Q: What is the target, and where does the binder sit?

A: The target is PrpC, a serine/threonine protein phosphatase from Eubacteriales. The site spans a short helix and nearby loops and strands, mixing hydrophobic and charged side chains. All structures and effects on binding described here come from computation, not experiment.

Q: These are the starting sequences.

Target: MKITHSLYTDVGSREVNEDCISYAGRGGAECFVLCDGLGGHGKGELASQFVAGSLCESFKSAPDSDSFFETALTAAQEGLIAEQKRIGAVFEMKTTAVVLVIEGSRWRWAFIGDSRLYHFRKCKPVFRTLDHSVPQMLALAGDIKEKQIRCHPDRNRLLRVMGVEWDSPRYECGSWQELREGDAFLLCSDGFWEPITEKEMSRLLKKASGAEDWLAVMSETVKSNGAGTDMDNNSAIAVVCKGG

Binder: RKYSKDEERALEKEFRILILMFQLFIEMIDLVGDSDNEELKEIKKEMRESIKELKSMKKEFKKYSIEEVEEFFKKPYKEFKKLYKKFKKAMKQ

The two are predicted to dock like this:
């Protein structure tokens, strides 16, 4: 099984890119991290870089992958809160996080916020993370349809982020799952998934030779669909598993 | 034997989605609601009770048949709809 990956980030129409994407390897295991920073005056950029850096450093030093998410996300949250206090940015330095670990023939995910992990199998979407947001909650309640999330006026109203104190962990983790030939993954910020549909992601995956090609054509589609608008920071990580 | 591995995963996913649904609703009330509103406080309390019941059954569901667990799921869906309707009514005032 051959795994390819590619990373993409673009500032869009903004002055600052508050998204952070990162990757770390550890003895046959790979960790992919995407964080979408939130906060004024550059505080979002600081938050996303802090959390992504903390997660990647924790991955490199982790004794095993089984307890990694719980240990690393707790440490990143505590560190971010401490950093907020150190620089006088309490309530301002916040970020989403979405994390994918691939180890041998298994994979696991964790996330908090509205940055997403998509899982495709044989070019069909089979799973995505559910946003910690007002429109996602409304869709779960049956008040709106899933397709209405992208255009919902409250689509930026997040219910969970890193950098807000919690009584108990508010991130979500999946269980370990089997990695199979024909699997593909997309980690993406809302500026990436809002302008492109799951059907478009699948169609482009069917034509792609690997992660780099897939992400290149998806990012062009995002730019084309967002042309003439006030485009947000948009970022993604593509991972494609092929035989061979 | 009551469950395949696929059936077990599907039921665990359903519990997770229902728990998340109630949790996000509470968090939405905290974001948009008046913290002193007694009707909203009662709605949150009832949602927390539903979460407690879901977590308890999630730990024990393998003791029951798949048909029994599917029947159990009707209650939290009905409770969610009731509380969501109460919330929408409370927010009109």
């Amino acid at each position: 099984m051959k795994i390819t990956h590619s990373l993409y980030t673009d500032v869009g129409s903004r002055e600052v890119n508050e998204d952070c994407i990162s990757y770390a390897g550890r003895g046959g295991a790979e960790c992919f991290v995407l964080c979408d920073g939130l906060g004024g005056h550059g505080k979002g950029e600081l938050a996303s870089q802090f959390v992504a850096g903390s997660l990647c450093e924790s991955f490199k030093s982790a004794p095993d992958s089984d307890s990694f998410f719980e240990t690393a996300l707790t440490a990143a949250q505590e560190g971010l809160i401490a950093e907020q206090k150190r620089i006088g940015a309490v309530f301002e330095m916040k970020t989403t996080a979405v994390v994918l670990v691939i180890e041998g023939s298994r994979w696991r995910w964790a996330f908090i916020g509205d940055s997403r992990l998509y899982h495709f199998r044989k070019c069909k979407p089979v799973f995505r993370t559910l946003d910690h947001s007002v429109p996602q909650m409304l869709a779960l309640a049956g008040d709106i349809k899933e397709k209405q999330i992208r255009c919902h006026p409250d689509r930026n109203r997040l219910l969970r982020v890193m950098g807000v104190e919690w009584d108990s962990p508010r991130y979500e983790c999946g269980s370990w799952q089997e990695l199979r030939e024909g699997d593909a993954f997309l980690l993406c910020s809302d500026g990436f998934w809002e302008p492109i549909t799951e059907k478009e992601m699948s169609r482009l995956l069917k034509k792609a030779s690997g992660a780099e090609d897939w992400l290149a054509v998806m990012s062009e589609t995002v730019k084309s669909n967002g042309a003439g608008t006030d485009m947000d920071n948009n970022s993604a990580i593509a991972v494609v598993c092929k035989g061979g | 034997r009551k469950y395949s591995k696929d059936e077990e995963r599907a039921l665990e996913k359903e519990f997770r989605i229902l728990i998340l649904m109630f949790q996000l609703f509470i968090e939405m009330i905290d974001l948009v609601g008046d913290s002193d509103n007694e009707e909203l406080k009662e709605i949150k309390k009832e949602m927390r009770e539903s979460i407690k019941e879901l977590k308890s059954m999630k730990k024990e569901f393998k003791k029951y048949s798949i048909e029994e667990v599917e029947e159990f799921f009707k209650k939290p869906y009905k409770e969610f709809k009731k509380l969501y309707k109460k919330f929408k009514k409370a927010m009109k005032q």

How do they meet?

A: The 93-residue minibinder lays helix 1 along the target's Leu130, Met137, Leu159 and Arg160, while helix 3 reaches Ala141 and Asp143. Target residues named here are all numbered above 100, and binder residues below. Each design mutates the template, the best sequence so far.

Q: Does E27Q/M28A strengthen the binder's hold on the target?

A: No, predicted binding gets weaker. In helix 1, Glu27 forms salt bridges with the target's Arg160 and Arg170, whereas neutral Gln27 hydrogen-bonds only to Arg160. Ala28 touches Leu159 but gives up methionine's packing on Val134 and Met137. Either loss could matter.

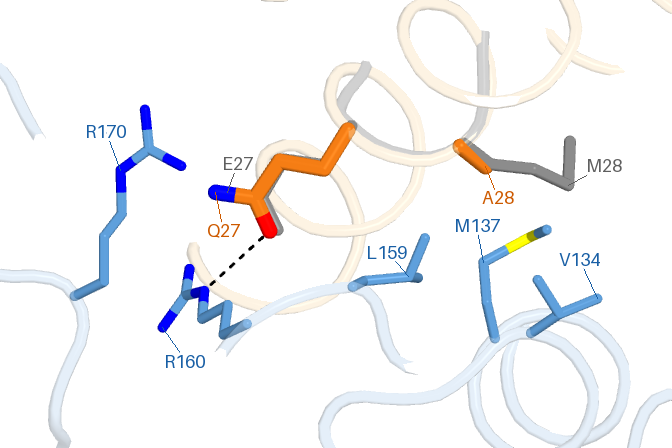
E27Q/M28A near Val134, Met137, Arg160 and Arg170, with old side chains gray, new ones orange and target residues blue. The close-ups each come from a single predicted structure, whose polar contacts are dashed; the text goes by what most predictions agree on, which may be fewer bonds.

Q: Tell me whether E27K/F80M leaves binding better or worse.

A: Far worse, by prediction. No reliable bound arrangement emerges, so the new contacts are unknown. Lysine probably repels the arginines that glutamate attracts, but replacing helix 3's Phe80, which rests on Ala141, may also contribute.

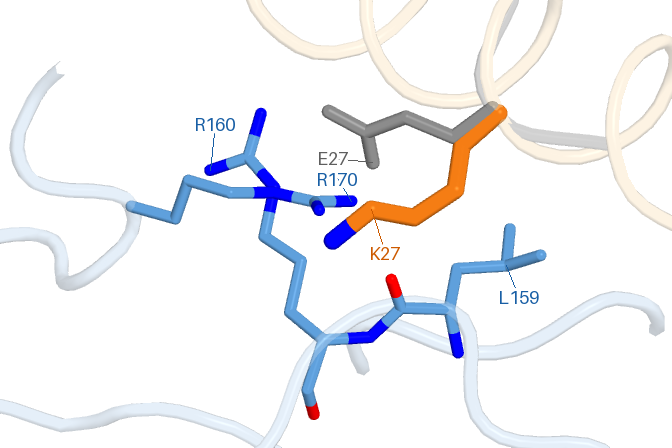
E27K laid onto the earlier design's pose, beside Leu159, Arg160 and Arg170.

Q: Does Y84R make this a better or a worse binder?

A: Neither; it is expected to stay comparable. In helix 3, Tyr84 packs against the target's Leu138 and hydrogen-bonds to Asp143. Arginine leaves Leu138 but forms a salt bridge with Asp143 and a hydrogen bond to the backbone of Ala141, apparently an even trade. Tyrosine stays.

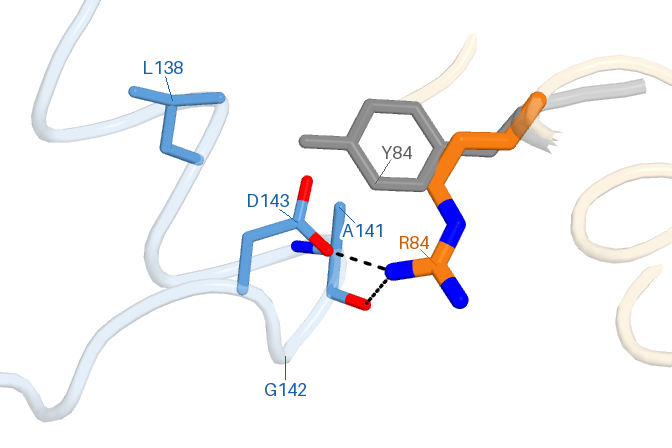
Y84R with the target's Leu138, Ala141 and Asp143.

Q: Is complex formation favoured or disfavoured by L20F/L31M?

A: Strongly disfavoured in the model. Leu20 lies against Leu130 and Glu172; phenylalanine keeps Leu130 but trades Glu172 for His132 and Leu140. Met31 packs on Leu159, which leucine only grazes. The binder's Gln23 loses its hydrogen bond to Arg160, and Leu24 leaves His132. The bulky ring may displace its neighbours, though this pair cannot establish that.

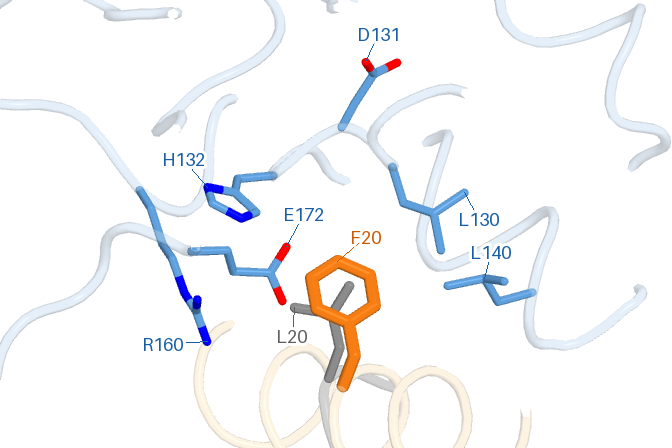
L20F among the target's Leu130, His132, Leu140 and Glu172.

Q: Consider E27K alone. Does it raise, lower or preserve binding?

A: It lowers predicted binding sharply. Again the complex cannot be placed with confidence, so this mutation does the damage even without F80M. The likely cause is a positive charge where glutamate pairs with Arg160 and Arg170.

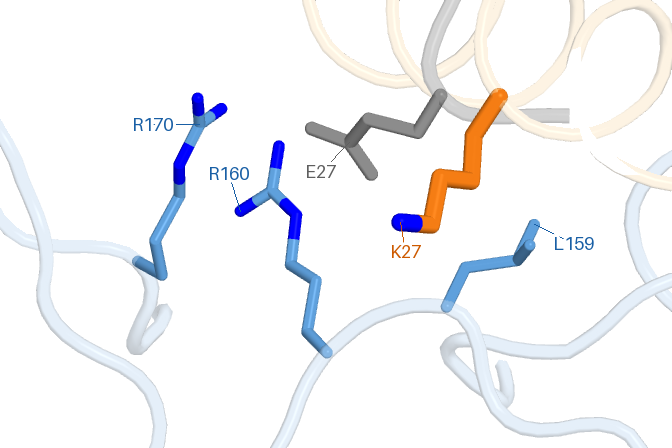
E27K near the target's Leu159, Arg160 and Arg170.

Q: Does Q23E strengthen binding?

A: Yes, modelled binding strengthens. One helical turn from Glu27, the hydrogen bond from Gln23 to the target's Arg160 becomes a salt bridge, and the binder's Leu31 settles against Arg157. Glutamate is nearly the same shape as glutamine, so its charge probably explains the gain. This becomes the template.

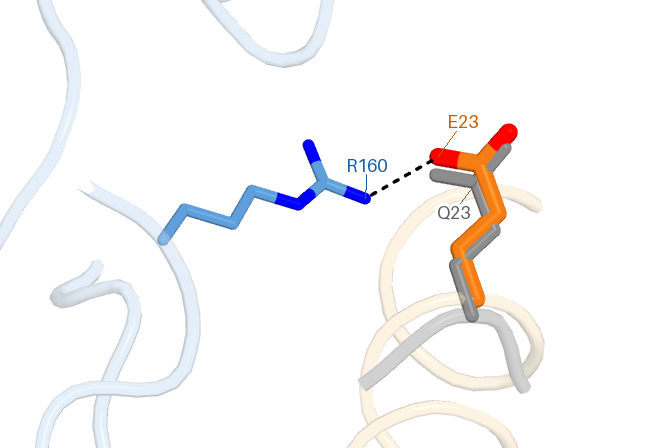
Q23E beside the target's Arg160.

Q: Does L24M/M28A leave binding better or worse than the template?

A: Neither; computed binding looks about equal. Met24 keeps leucine's contacts with His132, Met137 and Leu159 and adds Gln136, while Ala28 still touches Met137. A flexible hydrophobic side chain seems acceptable at 24, but neither mutation is kept.

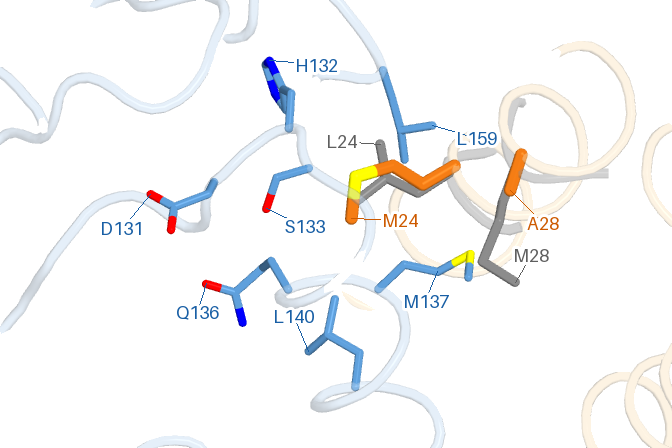
L24M/M28A with the target's His132, Gln136, Met137 and Leu159.

Q: Is the binder better or worse with L24N/E27L?

A: It is predicted to be much worse. Asn24 hydrogen-bonds to Arg160 but leaves His132. Leu27 packs against Leu159 and Arg160 yet cannot form salt bridges, and the binder's Leu20 slips off Leu130. Added packing from Met28 and Lys88 does not compensate. Plausibly both positions are mismatched: polar against a greasy patch, and greasy against arginines.

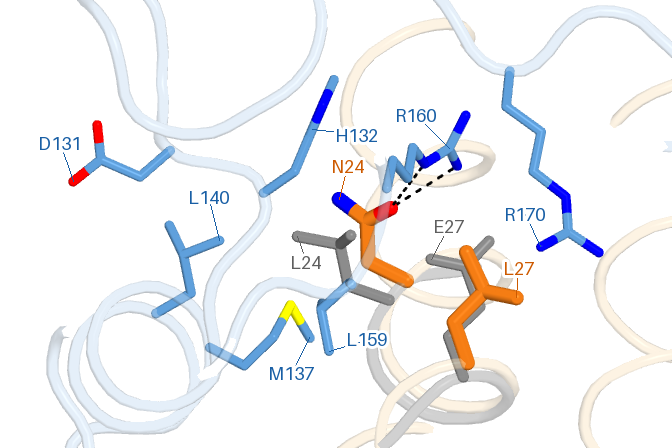
L24N/E27L near the target's His132, Met137, Leu159, Arg160 and Arg170.

Q: Does L24I/F80L favour or disfavour complex formation?

A: It heavily disfavours it in the prediction. Ile24 keeps His132 and Met137 but loses Leu159, and Leu80 no longer holds Ala141, although Ile17 gains packing on Leu130. Both replacements are hydrophobic, so shape probably matters: isoleucine branches nearer the backbone, and leucine is smaller than phenylalanine. Their shares are unresolved.

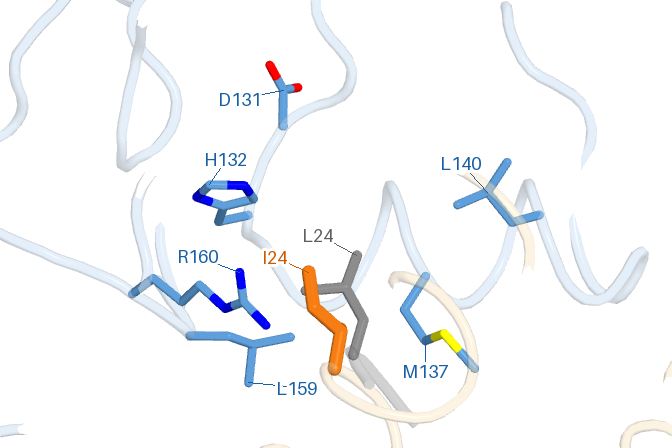
L24I with the target's His132, Met137 and Leu159.

Q: Consider S35A. Does binding rise, fall or hold?

A: It holds, as modelled. Position 35 lies in a binder loop where neither serine nor alanine makes lasting contact with the target. Serine stays.

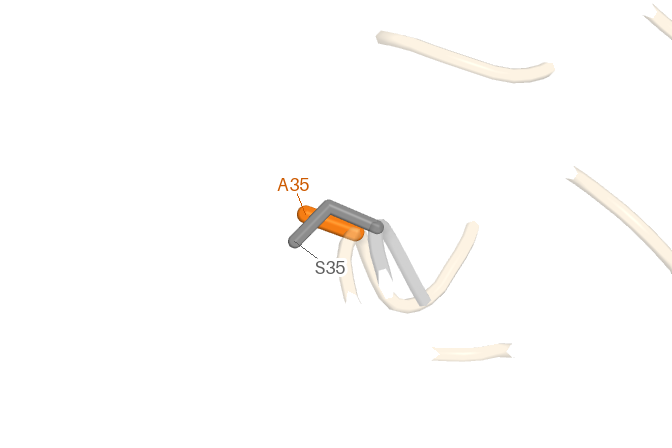
S35A, with no target residue close enough to draw.

Q: Does K13E/M28Y tighten the binder's hold?

A: Yes, it is predicted to. Tyr28 covers both Val134 and Met137, where the template's methionine reaches only Met137. Earlier in helix 1, Glu13 brushes Phe127, whereas lysine has no stable partner, and the binder's Arg9 gains packing on Gln177. Broader coverage by the ring is a plausible reason, but the charge reversal may contribute. Both mutations enter the template.

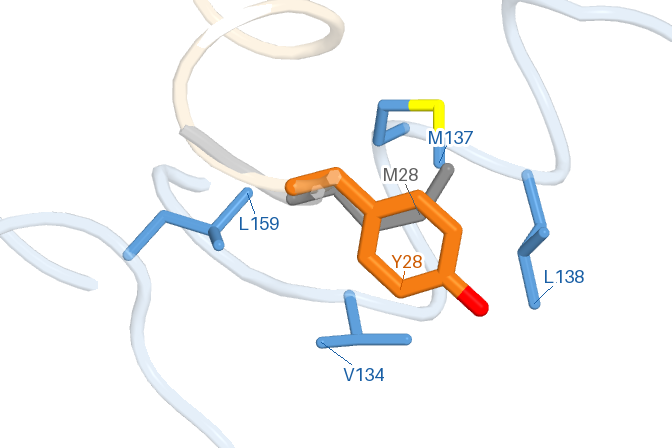
M28Y beside the target's Val134, Met137, Leu138 and Leu159.

Q: Tell me whether L24E/F25Y leaves binding better or worse.

A: Much worse, according to the model. Glu24 retains leucine's packing partners and forms a salt bridge with Arg160, but Glu27 loses its hold on that arginine and Leu20 leaves Glu172. Tyr25 touches Met137 just as phenylalanine does. The new acid may compete for Arg160 while burying charge against hydrophobic residues, though its effect is not isolated.

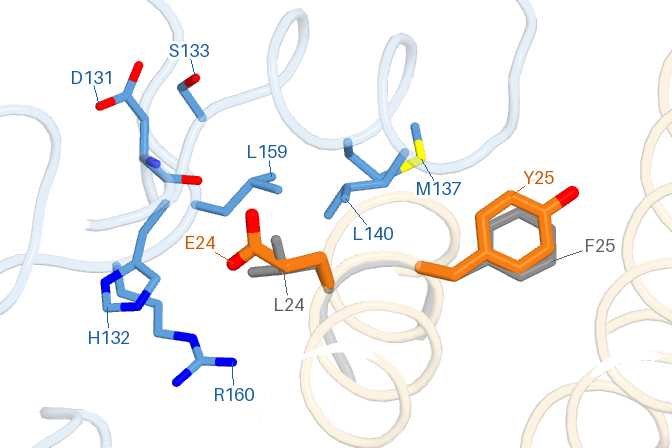
L24E/F25Y near the target's His132, Met137, Leu159 and Arg160.

Q: Does I17T/F25L make a better or a worse binder?

A: A better binder, by prediction. Thr17 keeps isoleucine's contact with Leu130, while Leu25 only skims Met137, and Leu31 loses its packing on Arg157. The new contacts lie near the start of helix 1: Asp6 pairs with the target's Arg121, and Arg9 packs on Trp107 and hydrogen-bonds to His119. Smaller side chains may let the helix settle differently, but the local contacts do not explain the gain. Both mutations are carried forward.

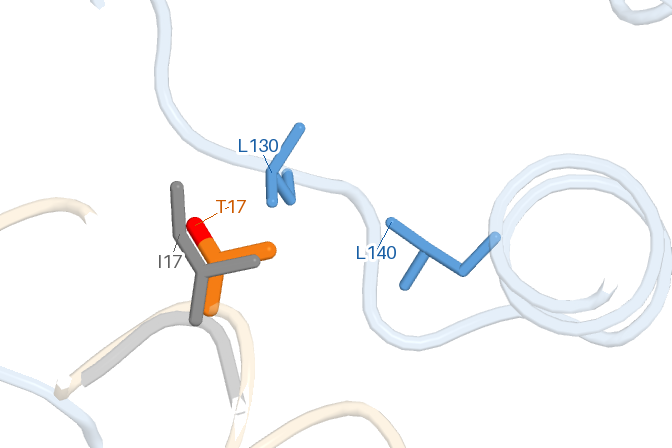
I17T with the target's Leu130 and Leu140.

Q: Is complex formation favoured or disfavoured by E8I?

A: Neither; predicted formation is essentially unaffected. Although position 8 is in helix 1, neither glutamate nor isoleucine steadily engages the target there. The template keeps glutamate.

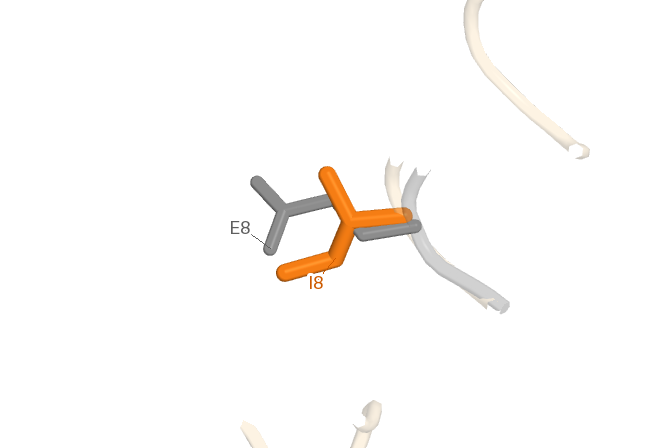
E8I, with no target residue near enough to show.

Q: Consider E13D/L31M. Does it raise, lower or preserve binding?

A: It preserves computed binding. The shorter Asp13 loses glutamate's packing on Phe127, the Asp6 salt bridge to Arg121 disappears, and Met31 gains packing on Leu159. These changes may cancel or simply matter little, and neither mutation is kept. Tolerance of Met31 here points toward Phe20 as the trouble in L20F/L31M, although the template differs.

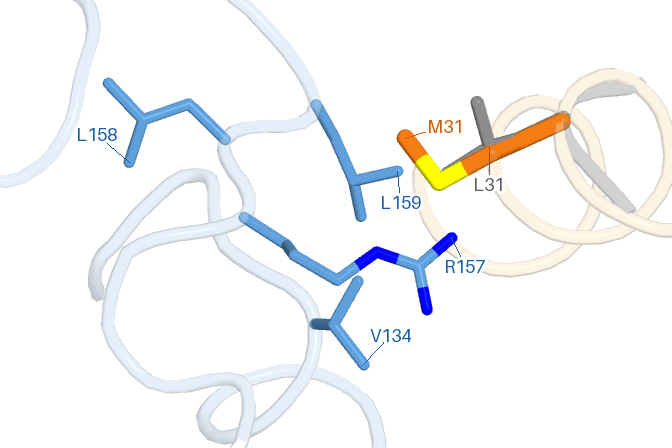
L31M near the target's Val134, Arg157 and Leu159.

Q: Does L20V/L25F strengthen binding?

A: No, it is expected to weaken. Val20 keeps Glu172 but loses Leu130, while Phe25 restores packing on Met137. The binder's Arg16 gains a salt bridge to Glu172 and Leu24 touches Arg160, but Asp6 and Arg9 lose their links to Arg121, Trp107 and His119. Valine may be too short, or phenylalanine may undo the helix's new seating. The template stands.

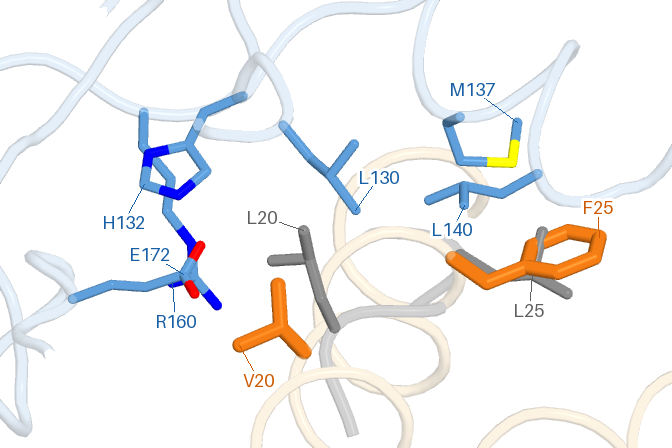
L20V/L25F with the target's Leu130, Met137 and Glu172.

Q: Does R9Q leave binding better or worse?

A: Neither; it looks about equal in the prediction. Gln9 keeps Gln177 but loses Trp107 and His119, and Asp6 no longer pairs with Arg121. Removing a positive charge close to the target's Arg121 may offset those losses. Arginine stays.

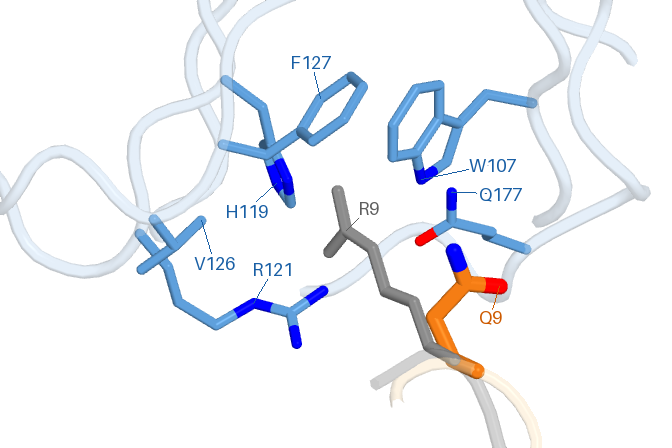
R9Q among the target's Trp107, His119, Arg121 and Gln177.

Q: Which design is best overall?

A: The template carrying K13E/I17T/Q23E/F25L/M28Y. It is predicted to bind far better than the start, and its interface is modelled with confidence.

Final binder: RKYSKDEERALEEEFRTLILMFELLIEYIDLVGDSDNEELKEIKKEMRESIKELKSMKKEFKKYSIEEVEEFFKKPYKEFKKLYKKFKKAMKQ

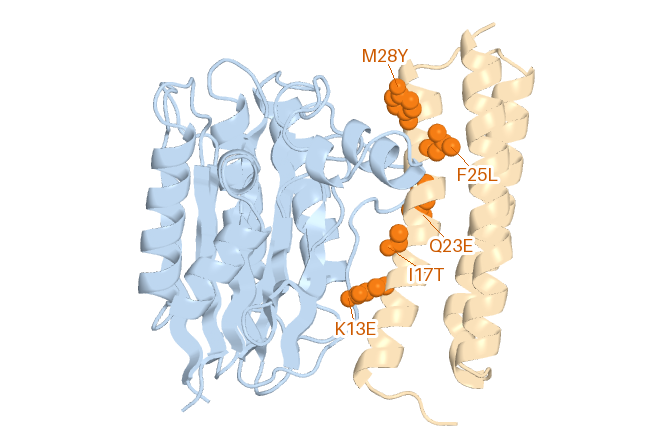
The final complex, with the target pale blue, the binder pale orange and side chains that differ from the start as orange spheres.

Q: What does this target want from a binder?

A: The predictions favour acidic side chains at binder positions 23 and 27, facing the target's Arg160 and, for 27, Arg170. This is the firmest lesson, since single mutations support both positions.

They also favour a well-fitted hydrophobic stripe along helix 1: Leu20 against Leu130, leucine or perhaps methionine at 24 against His132, Met137 and Leu159, and Tyr28 over Val134 and Met137. Tyr28 arrives together with Glu13, and the smaller Thr17 and Leu25 also come as a pair, so individual credit is uncertain.

On helix 3, the favoured design keeps Phe80 on Ala141, with Tyr84 and Lys88 engaging Asp143; arginine serves comparably at 84. Positions 8 and 35 tolerate the mutations tried, and the contacts of Asp6 and Arg9 appear dispensable in some designs.

Above all, the predictions argue against lysine at 27. On the weaker evidence of paired mutations, they also discourage uncharged residues at 27, asparagine, glutamate or isoleucine at 24, phenylalanine or valine at 20, and leucine at 80.